The target is an MPN domain-containing protein from Pediococcus: MKNKTPVKQIKTARRPFDEMAQYTNEELLQIFLSEELSSANQKKMIENFWRLVPDISLFALLYNSEKRQIFSDYPHLNRQFLACLELGRRVELAPHKIVGEIFGSRQIGEHLIHIQKSYRQERLTLLCLNTKNKIIFQKMIFKGGLNSATVHPREIFFEALRVSANKIMVTHNHPSGDVSPSQQDIQFTKRLKECGILMGIELLDHIITGTEAYYSFAEQHLI

The starting binder is a nanobody (VHH) of 121 residues: QVQLQESGGGLVQAGGSLRLSCAASRSLSSSFIRNWYRQPPGMQRELVATIFSNDTTVYADSVKGRFTISRDRARNTVYLQMNSLKPEDTGVYYCNANRIRRRGLPDPSYWGQGTQVTVSS

In silico complex, binder last:
């Protein structure tokens, strides 16, 4: 017996959603259990899940011993479930590739806050763009505070030339949350802009992120 | 709501000096960046100088070495010392305070009414 979970008809959606994102938590549990259990056993296991986890947000509060009891009648299935959850957590927390088009400093700046908020050290990241402002390459150039002894424009333009970038953007985080640029940040940005003019690879912006805020050199008319 | 008031503008001969002041009606938090802009006759408003909460300063190339931005936190006042003035420095000078960009929050920006600076040859 094959158990394809039917796709619900979505009459109000104008774009396709991720297939899994359309399902309720209950339906996701049913999908996971459908290959191995009868309908009655699925119901029993789902009921036990909600007994231990009355609200999905409370899962993180379970002790490991409680997690091992979610599907205790099926210890192999329980272990597979926990492994899938841990993989999902690692996928969500993995450093995200910054992709897509840059439409403006606010759009990319707000996105970068989200991506960079977990960094414990300053990280300088290069984004290389094509003529359409699509990100075609990214690389972390340096961890640690910016200064001329640790980051030189040649390191930026080496990577930009290697990928035939039309334009570049740079970004770094301040773990303190204060997005005010240092004097070194300002000097580096000016130097990088000047080199970009000479190389024909424009620096579009330098974005500094904190935990809830960003600073854009372009928005503040410093480049 | 914050009000910014410029003062210290006027007519000065080329090579002269002026000091502009921008008083804020109350203290502004460290999340605000303080700026001076100017609008030359018939032209767009342009950034002249910035002072950040960490006291880092930035200047437009056209004024670097001649202008100095500073502040007095106790008086809620930001200054622009303008030396070696040139006729091309003529314009209306505005002070500005804008909050750094924060996710999901408004970005208030406060402007003074402006003070005229005229540099004669």
């Amino acid at each position: 017996m094959k158990n394809k979970t039917p796709v619900k008809q979505i009459k109000t959606a104008r774009r396709p959603f991720d297939e899994m994102a359309q399902y309720t938590n209950e339906e996701l549990l049913q999908i996971f259990l459908s290959e191995e259990l009868s309908s009655a056993n699925q119901k029993k296991m789902i009921e036990n899940f909600w007994r231990l986890v009355p609200d999905i947000s409370l899962f993180a509060l379970l002790y490991n011993s409680e997690k091992r009891q979610i599907f205790s009648d099926y210890p192999h299935l329980n272990r597979q479930f926990l492994a899938c959850l841990e993989l999902g957590r690692r996928v969500e927390l993995a450093p995200h590739k910054i992709v897509g088009e840059i439409f403006g400093s606010r759009q990319i700046g707000e996105h970068l806050i989200h991506i960079q908020k977990s960094y414990r050290q300053e990280r300088l990241t290069l984004l290389c763009l094509n003529t359409k402002n699509k990100i075609i390459f990214q690389k972390m150039i340096f961890k640690g505070g910016l200064n001329s002894a640790t980051v030189h424009p040649r390191e930026i333009f080496f990577e930009a030339l290697r990928v035939s970038a039309n334009k570049i953007m740079v970004t770094h985080n301040h773990p303190s949350g204060d997005v005010s640029p240092s004097q070194q940040d300002i000097q580096f940005t000016k130097r990088l802009k000047e080199c970009g003019i000479l190389m024909g690879i424009e620096l579009l912006d330098h974005i500094i992120t904190g935990t809830e805020a960003y600073y854009s050199f372009a928005e503040q008319h410093l480049i | 709501q914050v009000q910014l008031q410029e003062s210290g503008g006027g007519l000065v001969q080329a090579g002269g000096s002026l000091r502009l002041s921008c008083a804020a009606s109350r203290s502004l938090s460290s999340s605000f960046i303080r700026n001076w802009y100017r609008q030359p006759p018939g032209m767009q408003r342009e950034l002249v100088a910035t002072i950040f909460s960490n006291d880092t300063t930035v200047y437009a190339d056209s004024v670097k070495g001649r202008f100095t931005i500073s502040r007095d936190r106790a008086r809620n006042t930001v200054y622009l010392q303008m030396n070696s003035l040139k006729p091309e420095d003529t314009g209306v000078y505005y002070c500005n305070a804008n909050r750094i960009r924060r996710r999901g929050l408004p970005d208030p920006s406060y402007w003074g009414q402006g003070t005229q600076v005229t540099v004669s040859s």

The site on the target includes a strand carrying Tyr214 and Tyr215, loop residues Asp178 to Ser182, Glu212, Ala213, His221 and Leu222, and helical residues such as Arg106, Glu110, Ile113, Ile186 and Gln220. Numbering runs sequentially along each chain, without an antibody scheme, and every mutation is in the binder. All structures and effects here are predicted by computer, and no binding has been measured.

What do Ile100Val and Arg103Leu, both in CDR3, do to the starting design? The pair is predicted to improve binding and is carried forward. Val100 still touches the target's Val179 but gives up Ala213. Leu103 keeps the arginine's contacts with the target's Glu110 and Ile113 and its backbone hydrogen bond to Glu212, and also rests against Glu212. It removes a positive charge near the target's Lys117, which may help, although neither mutation is tested alone.

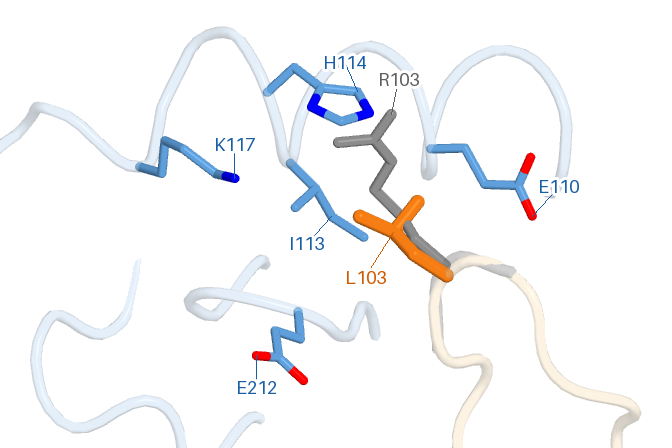
Arg103Leu beside Glu110, Ile113, Lys117 and Glu212, with the old side chain gray, the new one orange and target residues blue. Only one of the repeated predictions is pictured each time, with dashes for its possible hydrogen bonds; only those that persist from model to model count as bonds in the text.

How does Arg102Val in CDR3 compare with the best design so far? This mutant is superior by the score, so Val102 stays. Arg102 forms a salt bridge with the target's Glu212, whereas valine only grazes Glu212 and Ala213. The contacts do not explain the gain, but the salt bridge is evidently dispensable.

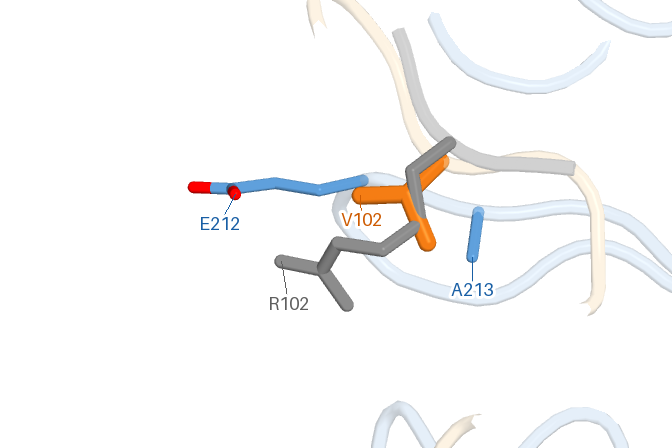
Arg102Val with the target's Glu212 and Ala213.

What follows from Ile33His in CDR1 together with Phe52Val in CDR2? Predicted binding is greatly reduced, and both are discarded. His33 holds on to the target's Tyr215 but loses Gln220. Phe52 lies against the target's Ser180, Pro181 and Tyr215, while the smaller valine hardly reaches the latter two. The binder shifts, breaking hydrogen bonds from its Thr56 to the Pro181 backbone and from its Asn98 to Gln220. Lost nonpolar packing around Tyr215 is a plausible cause.

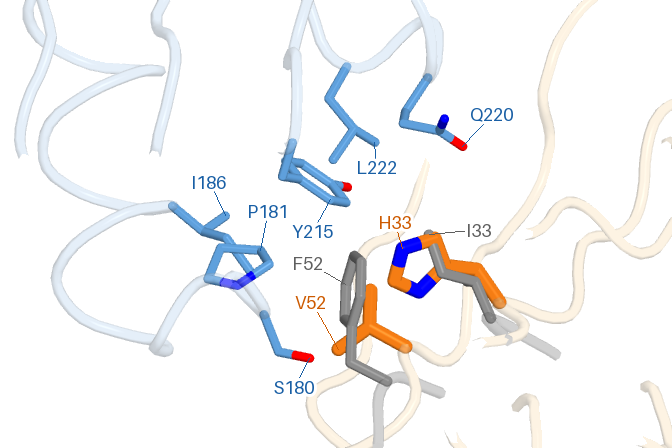
Phe52Val and Ile33His near the target's Ser180, Pro181, Tyr215 and Gln220.

What is the effect of Asn54Ser in CDR2? It is predicted to impair binding, so Asn54 remains. The asparagine sits against the target's Ser180 and hydrogen-bonds to the backbone of Pro181. Serine loses that bond and only brushes Ser180, probably because it is too short to stand in for the amide.

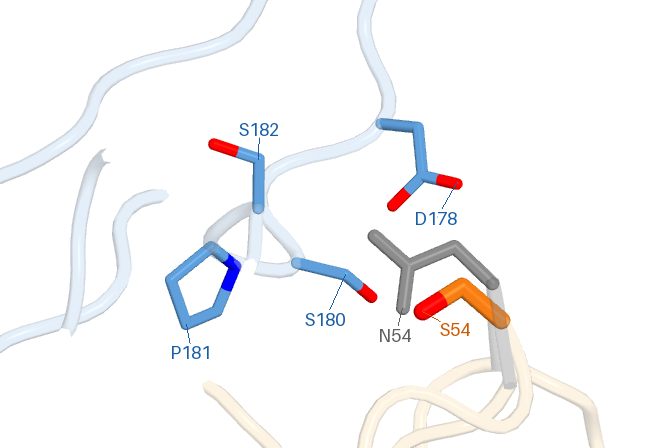
Asn54Ser beside the target loop residues Asp178, Ser180, Pro181 and Ser182.

How does a mutant with Ile33Val in CDR1 and Val58Ala in CDR2 fare? Predicted binding is essentially unchanged, and the best design so far stands. Val33 loses the isoleucine's hold on the target's Tyr215 and Gln220, but Ala58 still meets Ile186 and Leu222. In the binder's framework, Tyr37 gains a hydrogen bond to the target's His221, and Leu47 settles against His221 and Leu222. These gains may offset the loss.

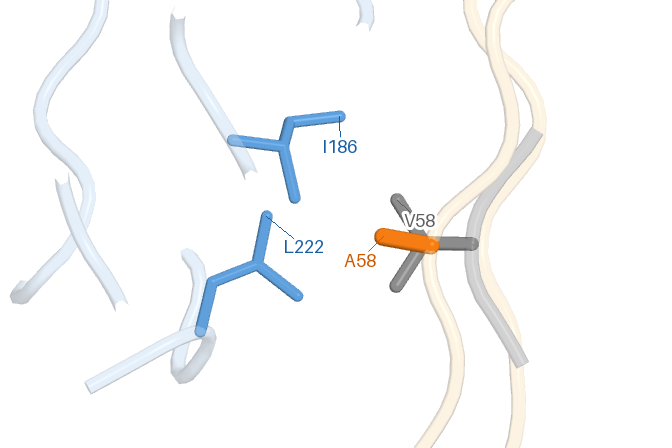
Val58Ala with the target's Ile186 and Leu222.

What happens with Thr57Ser in CDR2 and Arg101Leu in CDR3? The combination is computed to be strongly unfavorable and is dropped. Position 57 merely skims the target's Gln183 with either side chain. Leu101 preserves contact with the target's Arg106 and Tyr214, including the backbone hydrogen bond to Tyr214, but loses the salt bridge to Glu219, and the binder moves. Suspicion falls on position 101, where a long, basic side chain may matter despite the nearby charge of Arg106, but the mutations are not separated.

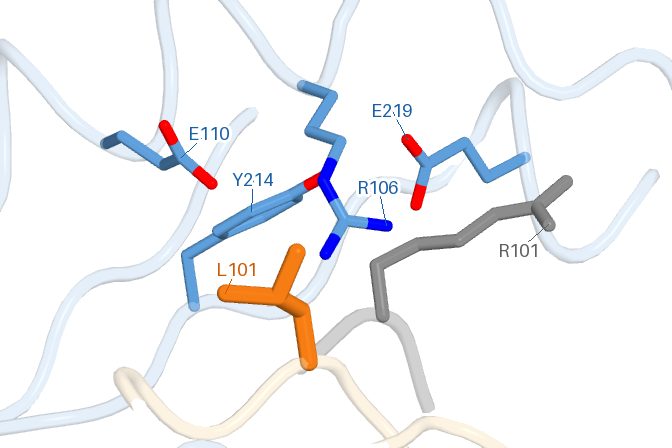
Arg101Leu among the target's Arg106, Glu110, Tyr214 and Glu219.

What about Ser31Thr and Ile33Val in CDR1, combined with Leu103Pro in CDR3? This mutant is inferior by the score and is not kept. Position 31 has no lasting contact before or after, and Val33 again lets go of the target's Tyr215 and Gln220. Pro103 still touches the target's Glu110 and Ile113 but loses both the packing and the backbone hydrogen bond with Glu212. Proline has no backbone NH to donate, which makes it a likely contributor.

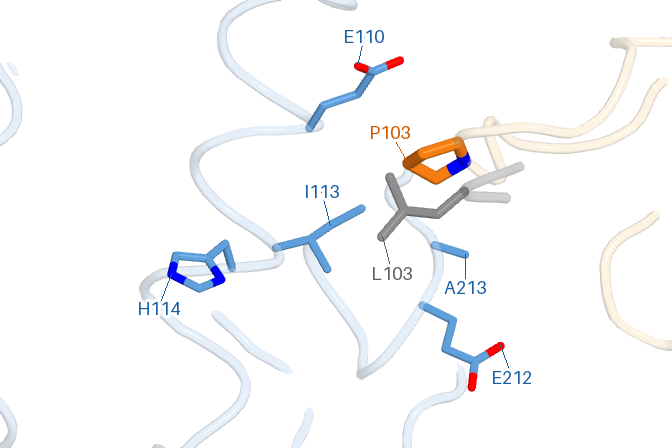
Leu103Pro near the target's Glu110, Ile113, Glu212 and Ala213.

How does the best design so far respond to Leu103Tyr in CDR3? Predicted binding is reduced, and leucine is retained. Tyrosine maintains the backbone hydrogen bond to the target's Glu212 and the contact with Glu110, but no longer nestles against Ile113 or Glu212. Its large, flat ring seems to fit this spot less well than leucine's branched tip.

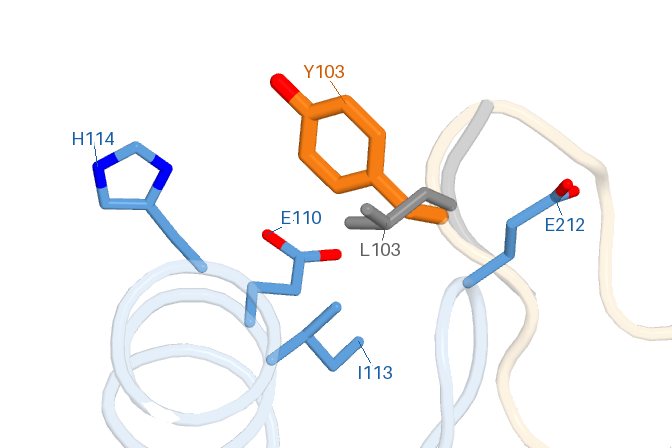
Leu103Tyr with the target's Glu110, Ile113, His114 and Glu212.

What comes of Ile33Asp in CDR1 with Phe52Asn and Ser53Arg in CDR2? Together they are predicted to impair binding severely, and none is adopted. The mutant cannot be placed reliably on the target, so its contacts are unknown. Polar groups replace the nonpolar side chains that meet the target's Tyr215, and a bulky arginine replaces the serine that hydrogen-bonds to Ser180. Any of these could disrupt the fit.

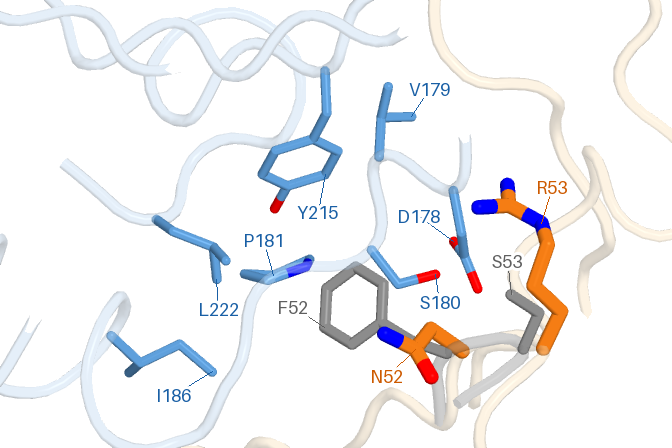
Phe52Asn and Ser53Arg laid onto the earlier design's pose, near the target's Ser180, Pro181 and Tyr215.

What comes of Ser31Phe in CDR1 with Thr56Val and Val58Trp in CDR2? Predicted binding is improved, and all three enter the best design so far. Phe31 reaches the target's Glu212 and Ala213, where serine has no stable contact. Val56 gives up threonine's hydrogen bond to the Pro181 backbone but touches Ser182 as well as Gln183. Trp58 takes over valine's contacts with the target's Ile186 and Leu222. Elsewhere, the binder's Leu47 meets His221 and its Val102 meets Glu212, while its Phe52 leaves Ser180. Added nonpolar contact may explain the gain, though no single mutation can be credited.

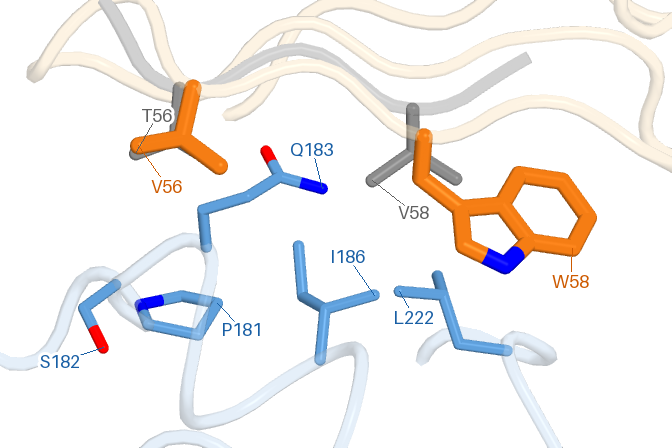
Thr56Val and Val58Trp beside the target's Pro181, Ser182, Gln183, Ile186 and Leu222.

How does Arg101Lys in CDR3 perform? The swap is computed to be roughly neutral, and Arg101 is left in place. Both side chains lie along the target's Arg106 and Tyr214, and the backbone hydrogen bond to Tyr214 persists. Lysine forms a salt bridge with Glu219, which arginine no longer makes in the best design so far. That bridge alone therefore seems to add little, and either long, basic residue appears to serve.

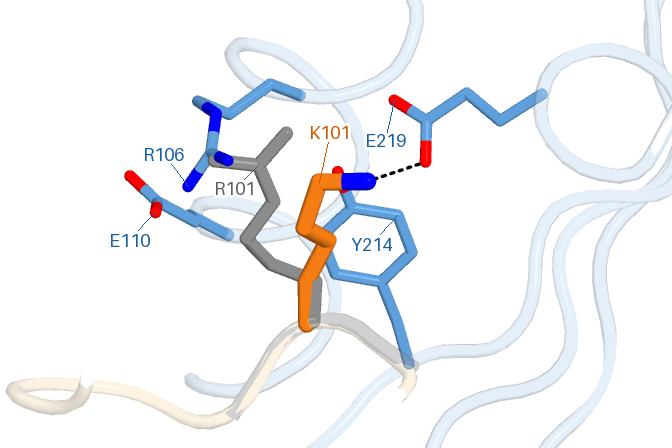
Arg101Lys among the target's Arg106, Glu110, Tyr214 and Glu219.

What results from Phe31Asp in CDR1, Phe52Gly in CDR2 and Arg101Tyr in CDR3? The mutant is far inferior by the score and is set aside. No dependable binding position emerges, so explanations are tentative. Asp31 would bring a negative charge toward the target's Glu212, Gly52 removes the ring that meets Pro181, Tyr215 and Leu222, and Tyr101 replaces the flexible, basic side chain beside Tyr214.

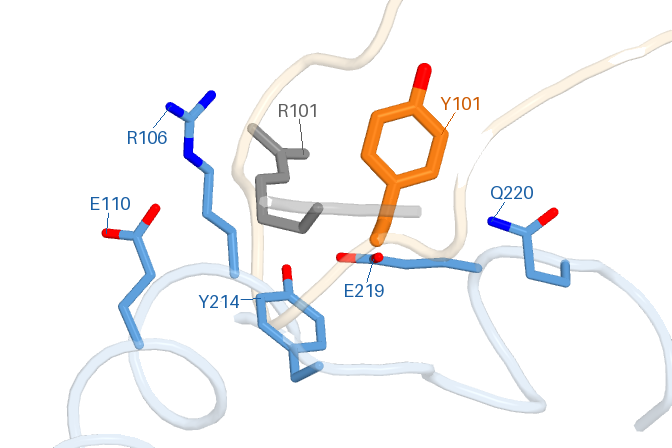
Arg101Tyr laid onto the earlier design's pose, near the target's Arg106, Tyr214 and Glu219.

Where do Asn54Asp in CDR2 and Leu103Ile in CDR3 lead? Predicted binding is sharply reduced, and neither is kept. Asp54 loses touch with the target's Ser180 and Pro181, perhaps because, unlike asparagine, its side chain cannot donate a hydrogen bond. Ile103 retains Ile113 and the backbone bond to Glu212 but stops packing against Glu110 and Glu212. The binder's Phe31 also leaves Glu212 and Ala213, and its Ser53 loses the bond to Ser180. Similar size does not guarantee a similar fit.

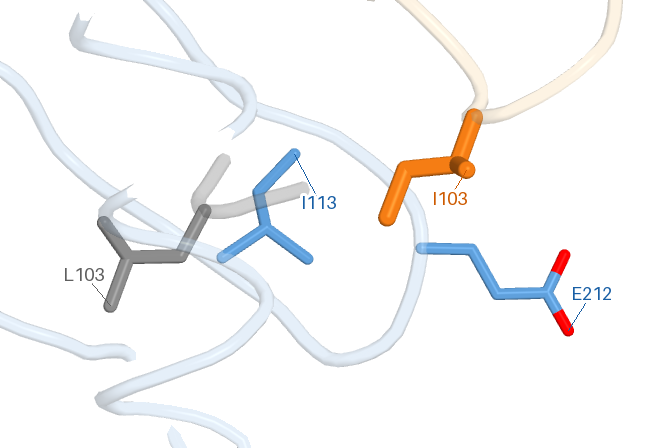
Leu103Ile with the target's Ile113 and Glu212, the old binder laid onto the new pose.

How do Ser53Glu in CDR2 and Arg99Leu and Val102Ile in CDR3 affect the design? They are computed to be highly unfavorable as a set and are not carried forward. Glu53 loses serine's hydrogen bond to the target's Ser180. Leu99 only brushes Gln220, where arginine has no regular contact, and Ile102 has less contact with Glu212 than valine does. The binder's Phe31 loses Glu212 and Ala213, and its Leu103 stops packing against Glu212. The interface seems to loosen at both target loops, with no single cause isolated.

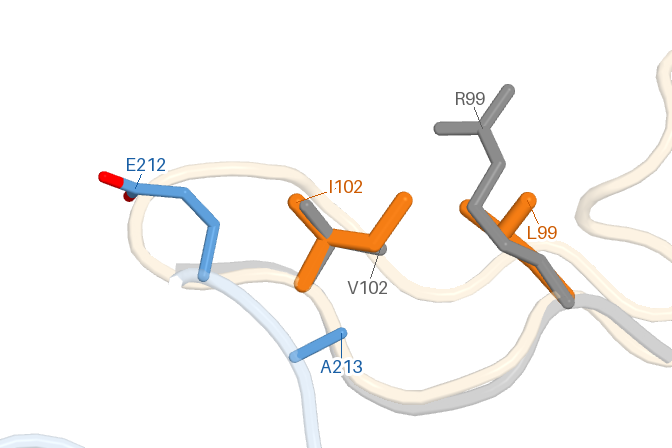
Val102Ile and Arg99Leu, with the target's Glu212 and Ala213.

The best design overall carries Ser31Phe, Thr56Val, Val58Trp, Ile100Val, Arg102Val and Arg103Leu. It is far superior to the start by the score, and its interface is predicted with confidence: QVQLQESGGGLVQAGGSLRLSCAASRSLSSFFIRNWYRQPPGMQRELVATIFSNDVTWYADSVKGRFTISRDRARNTVYLQMNSLKPEDTGVYYCNANRVRVLGLPDPSYWGQGTQVTVSS

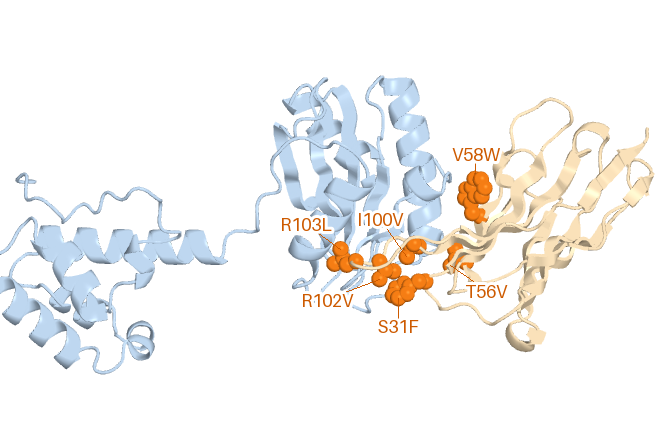
The final complex, with the target pale blue, the binder pale orange and side chains that differ from the start as orange spheres.

For this target, the predictions favor a CDR3 held by backbone hydrogen bonds from binder position 101 to Tyr214 and from position 103 to Glu212. They favor arginine or lysine at 101, valine over arginine at 102, and leucine at 103 against the target's Glu110 and Ile113. The binder's Phe52 and Ile33 supply nonpolar cover for Tyr215, while its small, neutral Ser53 and Asn54 hydrogen-bond to Ser180 and Pro181. Phe31, Val56 and Trp58 are favored as a group, extending the binder's packing from the target's Ala213 to Ile186 and Leu222. The predictions argue against serine at 54 and tyrosine at 103. With less certainty, because these come in combinations, they also disfavor losing the ring at 52, placing charges at 31, 33, 53 or 54, removing the charge at 101, and using proline or isoleucine at 103.